User: Picture a patch on serine O-acetyltransferase EpsC from Lactobacillales where short strands and loops show oily side chains next to polar and basic ones. A nanobody is modelled covering it.
Target sequence (possibly one domain of the protein): AQIGEGVFIDHGMGVVIGETPIIEDDVVLFHGVTLGGTGKEKGKRHPTIKKGAFISAHAQILGPVTIGESARIGASAVVLSDIPNEATAVGIPAKVVRIKGKKVSQDDQNL
Starting nanobody: QVQLQESGGGLVQPGGSLRLSCAASGTTVSRSVLGWYRQAPGKERELVASILIGGITTYAESVEGRFTISRDNVKNTLYLQMNSLKPEDTAMYYCRDFIRDSWGQGTQVTVSS

Here is the predicted structure of the unmutated complex.
Amino acid sequence: AQIGEGVFIDHGMGVVIGETPIIEDDVVLFHGVTLGGTGKEKGKRHPTIKKGAFISAHAQILGPVTIGESARIGASAVVLSDIPNEATAVGIPAKVVRIKGKKVSQDDQNL
Amino acid sequence: QVQLQESGGGLVQPGGSLRLSCAASGTTVSRSVLGWYRQAPGKERELVASILIGGITTYAESVEGRFTISRDNVKNTLYLQMNSLKPEDTAMYYCRDFIRDSWGQGTQVTVSS
């Protein structure tokens, strides 16, 4: 990542983190990011953000989803499903558009 | 469980306005991600506006500046104010709760002279 090593979380820039999300090493969370639950079940209800993931401004990661290692989440994306390792996901609802830098087709979103 | 019921559609002249409503139950509009979709005959359903947790709004390019999405937390209702309507806005309009993956049954908007 451009910021280098360690977890970067900007608490003064409107970041909202629910009860107990899991944020692994080297994760970057930009301003306005929400990590929240959906309020459905007891137990694990908040996101897991795996090592090295990069979460762009105003993205909303909601529910017991996993953002894979080194995944990139686009600005203002709304993530409601698991995102694979090394994937880039954008939009509302978020869809994977790249994996390991390679563009994926719309039809392949059925993964 | 979750029920979304749209209303406010109808026939309107070009340049006119309508306000669509989506009354929600089984979900709380202030704690969800909601949107309005439309589907014209022979076309795919498209997202035209969304409102995120915390009130951030997004719009399709074709409606930006003319449509406004909003919500009333007391009435638990989502709105779409549609101004400067064009014949191209003719479609069935649906509200969606993205978190609950729920859809309304739709309300028809017809813009014609």
What does each side bring to the interface?

Reply: The target offers an oily floor of Val16, Val33, Leu62, Val78, Leu80, Ile92 and Pro93, with Thr34, Thr38, Lys40, His58, Gln60 and Ser76 among it. The binder's CDR1 places Val33 against the target's Val78. Its CDR2 sets Leu52 on Gln60 and Val78, Ile53 on Leu62, Ile56 on His58 and Thr58 on Ile92. Its CDR3 sets Phe98 on Ile92 and Pro93, Ile99 on Thr38 and Leu62, and Arg100 on Lys40. Residue numbers simply count along each chain. Both the structures and the verdicts here are computed; no affinity has been measured.

User: The first step makes two mutations together, I53T in CDR2 and I99W in CDR3. Keep, cut, or indifferent?

Reply: Indifferent; predicted binding is flat, so the starting design remains the parent. Ile53 gives up its packing on Leu62, and Thr53 hydrogen-bonds through its side chain to Thr34 and Gln60. Trp99 still lies on Leu62, swaps Thr38 for Thr34 and Gly36, and bonds to the backbone of Gly37. Elsewhere, Leu52 loses Val78 and Phe98 loses Pro93. The gains and losses plausibly offset, but the pair can't be split into separate effects.

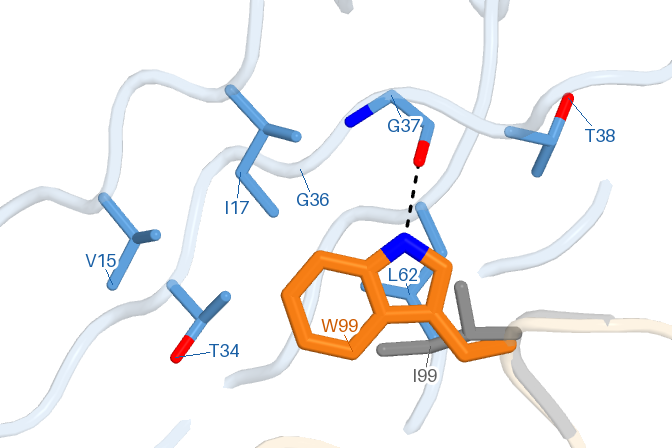
I99W, with the old binder laid onto the new pose: old side chain gray, new one orange, and target residues including Thr34, Gly37 and Leu62 blue. The close-ups each come from a single predicted structure, whose polar contacts are dashed; a bond that most other predictions lack is treated as absent in the text.

User: Next is L52G, in the middle of CDR2. Could it strengthen the binder's hold on the target?

Reply: No, it is predicted to weaken binding, and by a lot; the parent stays. Leu52 rests on the target's Gln60 and Val78. With Gly52 the model no longer places the binder reliably, so there are no new contacts to read. Glycine has no side chain to cover that oily spot, which probably accounts for much of the loss.

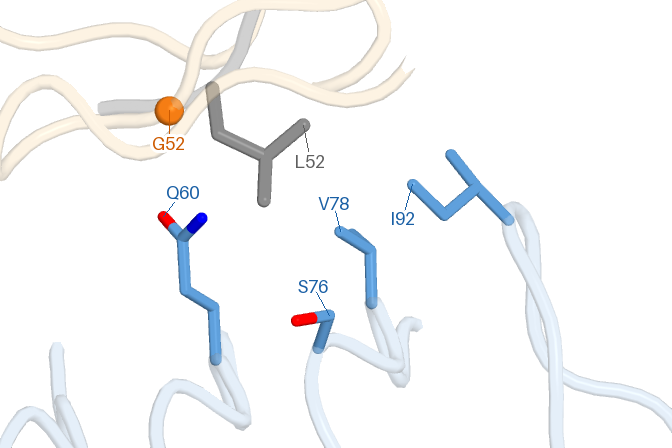
L52G beside the target's Gln60, Ser76, Val78 and Ile92.

User: Now S50T, at the start of CDR2, together with R96V, at the start of CDR3. Does this variant gain or lose affinity compared with the parent?

Reply: It loses affinity, with a large predicted drop, and is not carried forward. In the parent both residues sit at the edge of the contact, Ser50 just reaching Ile92 and Arg96 just reaching Pro93. The variant has no dependable modelled pose. Such slight contacts don't explain so large a fall, and the step doesn't show which mutation matters.

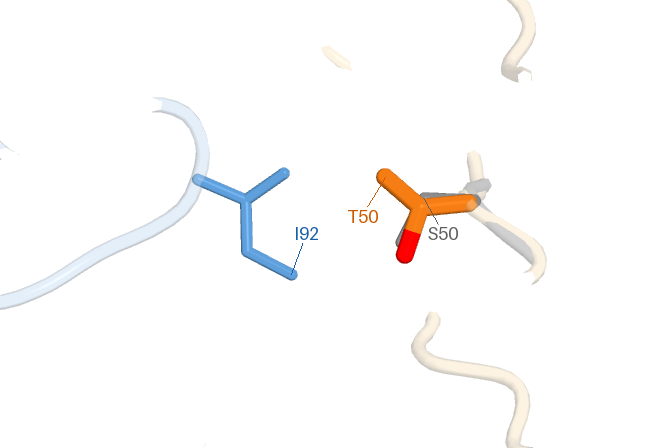
S50T laid onto the earlier design's pose, near the target's Ile92.

User: F98L and I99F come together in CDR3. Is the binder better or worse than the parent?

Reply: Worse, by prediction, so the parent is unchanged. Phe98 packs on Ile92 and Pro93, while Leu98 keeps only Ile92. Phe99 holds Thr38 and Leu62 and adds Gly63 and Leu80, so the variant isn't short of contacts at that position. Losing the aromatic ring at 98 may be the cost, but the two mutations aren't separated.

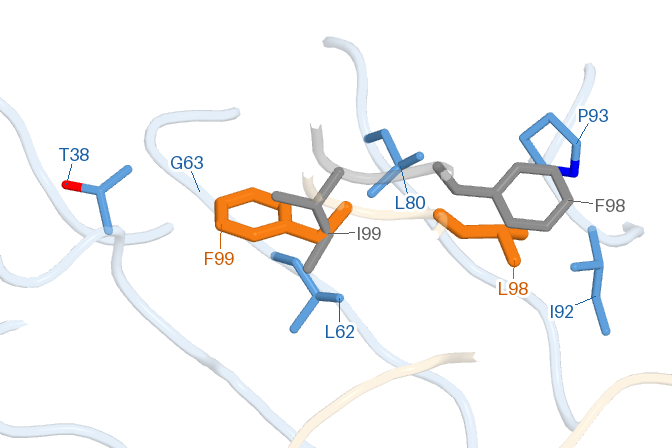
F98L and I99F, with the target's Thr38, Leu62, Gly63, Leu80, Ile92 and Pro93.

User: Take I99K alone. Rank it against the parent: which binds the target more strongly?

Reply: The parent is predicted to bind more strongly, and it stays. Lys99 still touches Thr38 and Leu62, and adds a hydrogen bond to the backbone of Gly37. Around it, though, Ile53 loses Leu62, Leu52 loses Val78 and Phe98 loses Pro93. A likely reason is that a charged side chain is a poor match for oily Leu62.

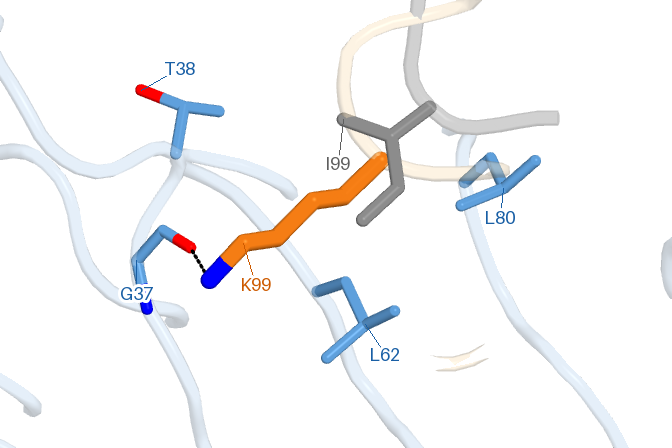
I99K, with the target's Gly37, Thr38, Leu62 and Leu80.

User: Then R96M, at the start of CDR3. Keep, cut, or indifferent?

Reply: Cut; binding is predicted to worsen sharply. Arg96 has only a marginal contact with Pro93, and with Met96 the modelled complex is no longer reliable. The contacts don't explain the size of the effect. Methionine lacks arginine's positive charge, so that charge may matter in some way the contact list doesn't show. The parent is still the starting design.

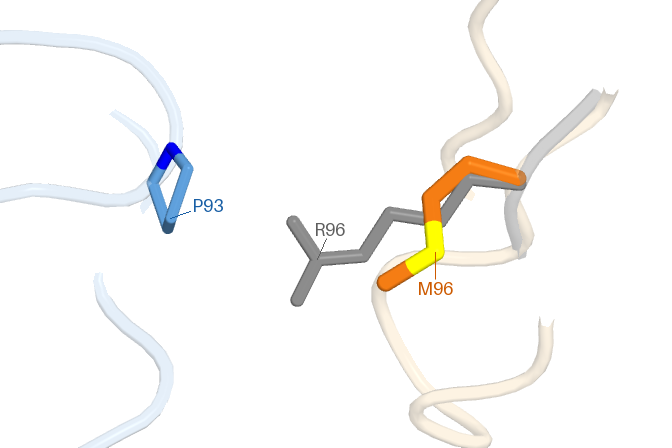
R96M laid onto the earlier design's pose, near the target's Pro93.

User: Back in CDR2, I56V trims a side chain that faces the target's His58. Could that boost binding?

Reply: No, binding is predicted to stay level, and the parent is kept. Ile56 packs on His58, and so does Val56. Both are oily and similar in size, which fits a flat prediction.

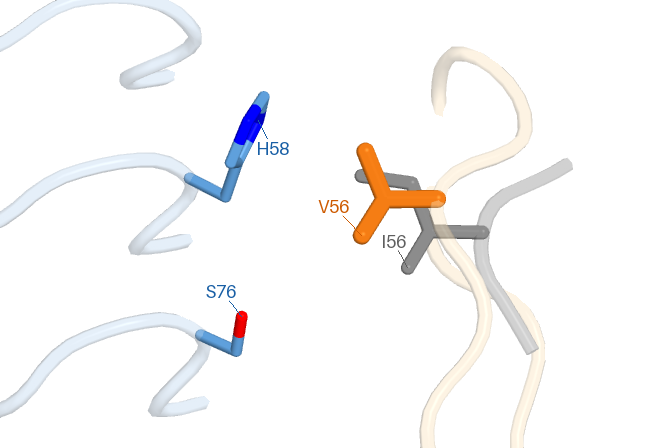
I56V, with the target's His58 and Ser76.

User: At the same position, I56Y brings in an aromatic ring. Does it gain or lose affinity compared with the parent?

Reply: It gains affinity, according to the prediction, and becomes the new parent. The listed contact is the same before and after: residue 56 packs on His58. What changes is the kind of side chain, and an aromatic ring with a polar hydroxyl probably suits histidine better than a plain oily chain.

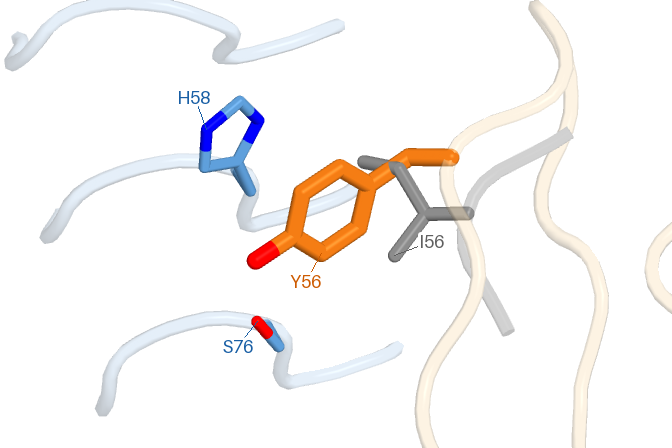
I56Y, with the target's His58 and Ser76.

User: On the parent with Tyr56, R96T and F98L go in together. Better or worse?

Reply: Much worse, by prediction; the Tyr56 parent stands. Arg96 only grazes Pro93, while Phe98 packs on both Ile92 and Pro93. The variant yields no trustworthy pose. It loses a positive charge and an aromatic ring at once, and either could contribute, so neither can be blamed alone.

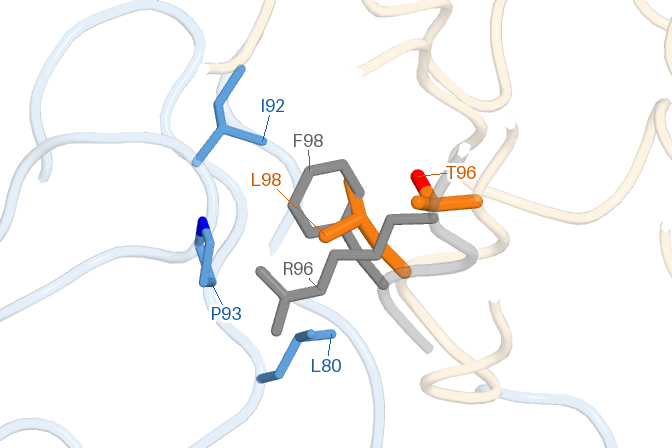
R96T and F98L, with the target's Leu80, Ile92 and Pro93.

User: L52G comes up again, now with Tyr56 in place. Which is predicted to bind more strongly, the variant or the parent?

Reply: The parent, so Leu52 stays. The predicted loss is plain this time, not large, and the complex can still be modelled. Gly52 only grazes Gln60 and no longer reaches Val78. Thr58 picks up Ile92, but Arg100 loses Lys40. The missing side chain again looks like the likeliest reason.

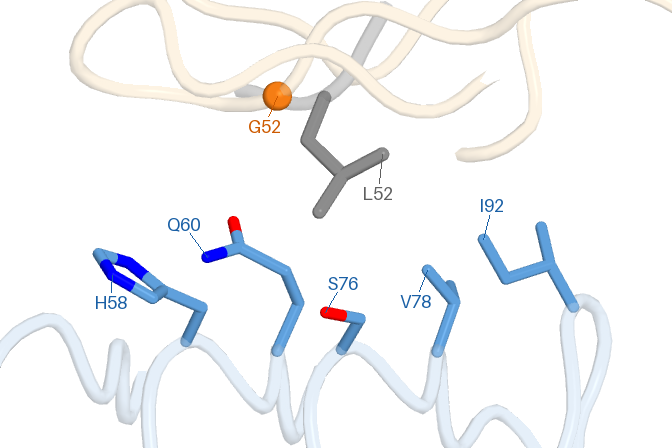
L52G in the Tyr56 parent, with the target's His58, Gln60, Ser76, Val78 and Ile92.

User: I99W returns, this time with R100D, which puts a negative charge beside the target's Lys40. Keep, cut, or indifferent?

Reply: Cut; predicted binding worsens, and the parent doesn't change. Asp100 does form a salt bridge with Lys40, where Arg100 only packs on it. Trp99 packs on Gly37, Thr38 and Leu62, but the backbone hydrogen bond from Ile99 to Lys40 is gone. The contacts don't clearly explain the result, and the two mutations can't be told apart. The new salt bridge is evidently not enough to lift the pair.

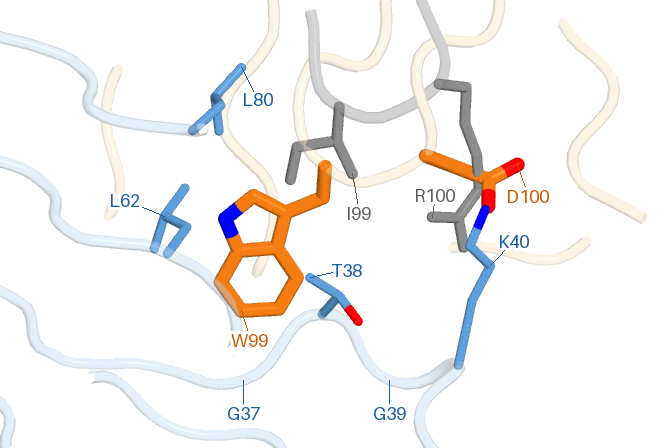
I99W and R100D, with the target's Gly37, Thr38, Gly39, Lys40, Leu62 and Leu80.

User: S50L puts a larger, oily side chain at the start of CDR2, near Ile92. Could it improve binding?

Reply: No, the prediction is a severe loss of binding, and the parent keeps Ser50. Serine barely reaches Ile92, and Leu50 leaves the model without a reliable pose. On paper, leucine should like an oily neighbour, so the trouble may be its size in a spot that holds a small residue.

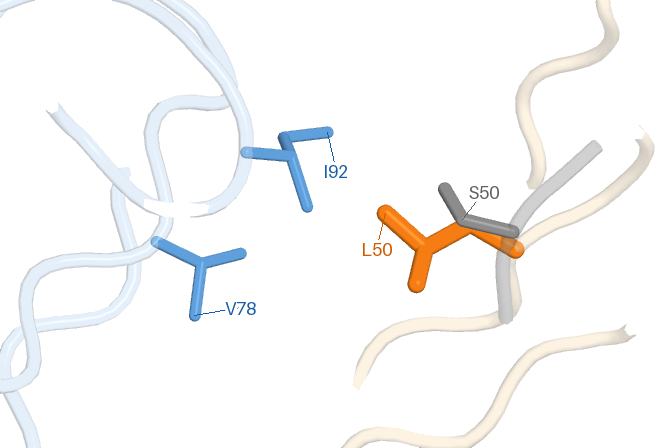
S50L, with the target's Val78 and Ile92.

User: L52N in CDR2 is paired with R100T in CDR3. Does the variant gain or lose affinity relative to the parent?

Reply: It gains affinity, as predicted, and becomes the new parent, now with Asn52, Tyr56 and Thr100. Asn52 keeps its packing on Gln60, gives up Val78, and hydrogen-bonds to the backbone of His58. Thr100 barely meets Lys40, where Arg100 packed on it. Thr58 also gains Ile92. Asparagine's polar side chain plausibly suits this polar edge, and removing arginine takes one positive charge away from another, but the pair shares the credit.

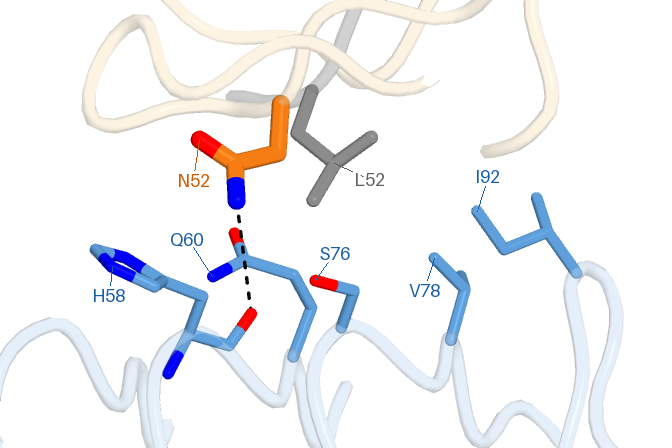
L52N, with the target's His58, Gln60, Ser76, Val78 and Ile92.

User: I99V shortens the CDR3 side chain on that parent. Better or worse?

Reply: Neither; predicted binding looks about equal, and Ile99 is retained. Isoleucine packs on Thr38 and Leu62, while Val99 keeps only Thr38. Valine is still oily, and the small loss of reach seems to be tolerated.

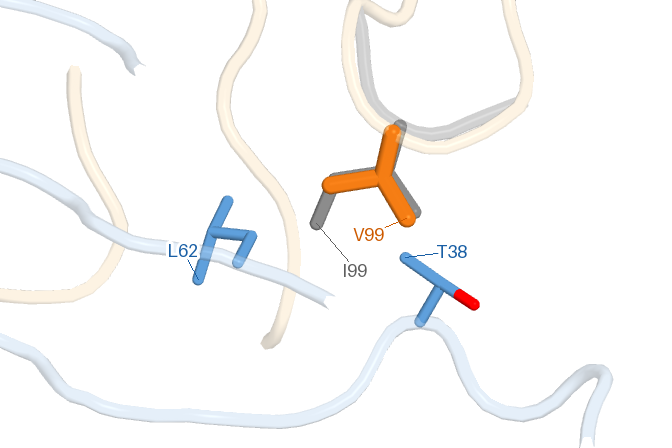
I99V, with the target's Thr38 and Leu62.

User: Y56K swaps the ring over His58 for a charged chain. Which ranks higher, variant or parent?

Reply: The parent is predicted to bind more strongly, so Tyr56 stays. Lys56 still packs on His58, and Ser50 even gains contact with Ile92. The contact count therefore doesn't explain the drop; losing the aromatic ring is the likelier reason.

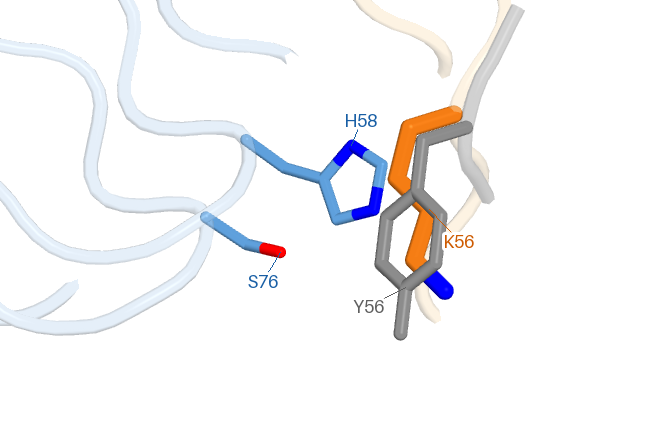
Y56K, with the target's His58 and Ser76.

User: G54Q gives CDR2 a long polar side chain at a position that holds only glycine. Keep, cut, or indifferent?

Reply: Keep; binding is predicted to improve, and Gln54 joins the parent. Gly54 barely meets Gln60. Gln54 packs on Gly32 and hydrogen-bonds to Thr34 and to the backbones of Gly14, Gly32 and Val33. There is a price: Asn52 loses its bond to the backbone of His58, and Ile53 loses its backbone bond to Gln60. The new polar contacts probably outweigh those losses.

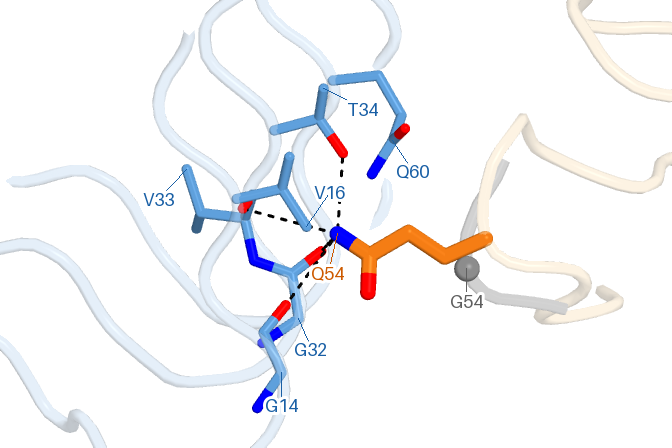
G54Q, with the target's Gly14, Val16, Gly32, Val33, Thr34 and Gln60.

User: N52Y puts a large aromatic residue next to Gln54. Could it boost binding?

Reply: No, binding is predicted to fall by a wide margin, and Asn52 is kept. On contacts alone it looks attractive: Tyr52 packs on Gln60, Ser76, Val78 and Ile92 and bonds to the backbone of Ser76, and Tyr56 bonds to Ser76 too. But Gln54 loses its packing on Gly32 and its bond to the backbone of Val33. Tyrosine's bulk probably disturbs its neighbour.

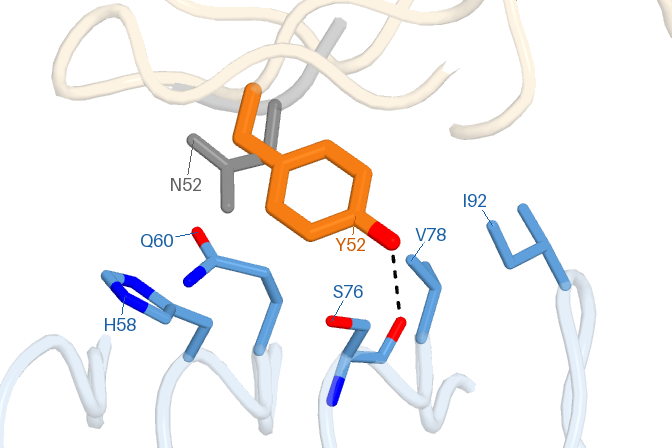
N52Y, with the target's His58, Gln60, Ser76, Val78 and Ile92.

User: Y56M tests a flexible oily chain over His58. Does it gain or lose affinity against the parent?

Reply: It loses affinity, by prediction, and the parent is unchanged. Met56 packs on His58 just as Tyr56 does, so the contact list is silent on the cause. The missing aromatic ring is again the simplest inference.

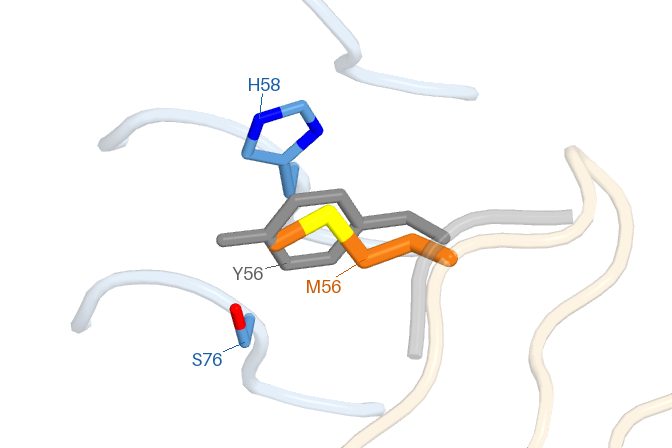
Y56M, with the target's His58 and Ser76.

User: Which design is best overall, then?

Reply: The parent carrying Asn52, Gln54, Tyr56 and Thr100. It is predicted to bind far more strongly than the starting design, though its modelled interface is only moderately confident.
Best design: QVQLQESGGGLVQPGGSLRLSCAASGTTVSRSVLGWYRQAPGKERELVASINIQGYTTYAESVEGRFTISRDNVKNTLYLQMNSLKPEDTAMYYCRDFITDSWGQGTQVTVSS

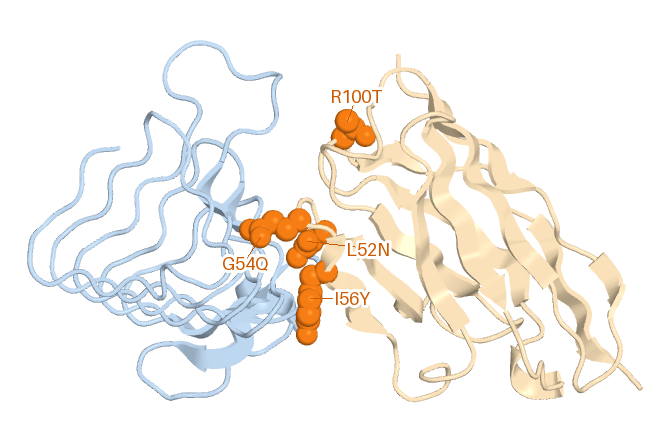
The whole final complex, target pale blue and binder pale orange, with the side chains that differ from the start as orange spheres.

User: What does this target want from a binder?

Reply: The predictions favor a CDR2 that does most of the polar work. Position 54 wants a long polar side chain such as glutamine, reaching Thr34 and the backbones of the nearby loops. Position 56 wants tyrosine over His58; isoleucine and valine rank below it, as do lysine and methionine. Position 52 wants a mid-sized side chain: glycine is too little, tyrosine appears too much, and asparagine does well, though it was only tried alongside R100T.

Around that, oily contacts hold the rest. Ile53 covers Leu62, and Thr58 and framework Leu47 meet Ile92. Position 99 wants a modest oily residue, isoleucine or valine, and not lysine. Phe98, on Ile92 and Pro93, is best left alone, though leucine there was only tested with other changes.

Two quiet positions also deserve caution. Leucine at 50 is predicted to be very costly, and so is methionine at 96, even though Ser50 and Arg96 hardly touch the target. At 100, threonine belongs to a favorable pair and aspartate to an unfavorable one, so a salt bridge to Lys40 is no guarantee of a gain. More contacts don't always mean a better predicted binder.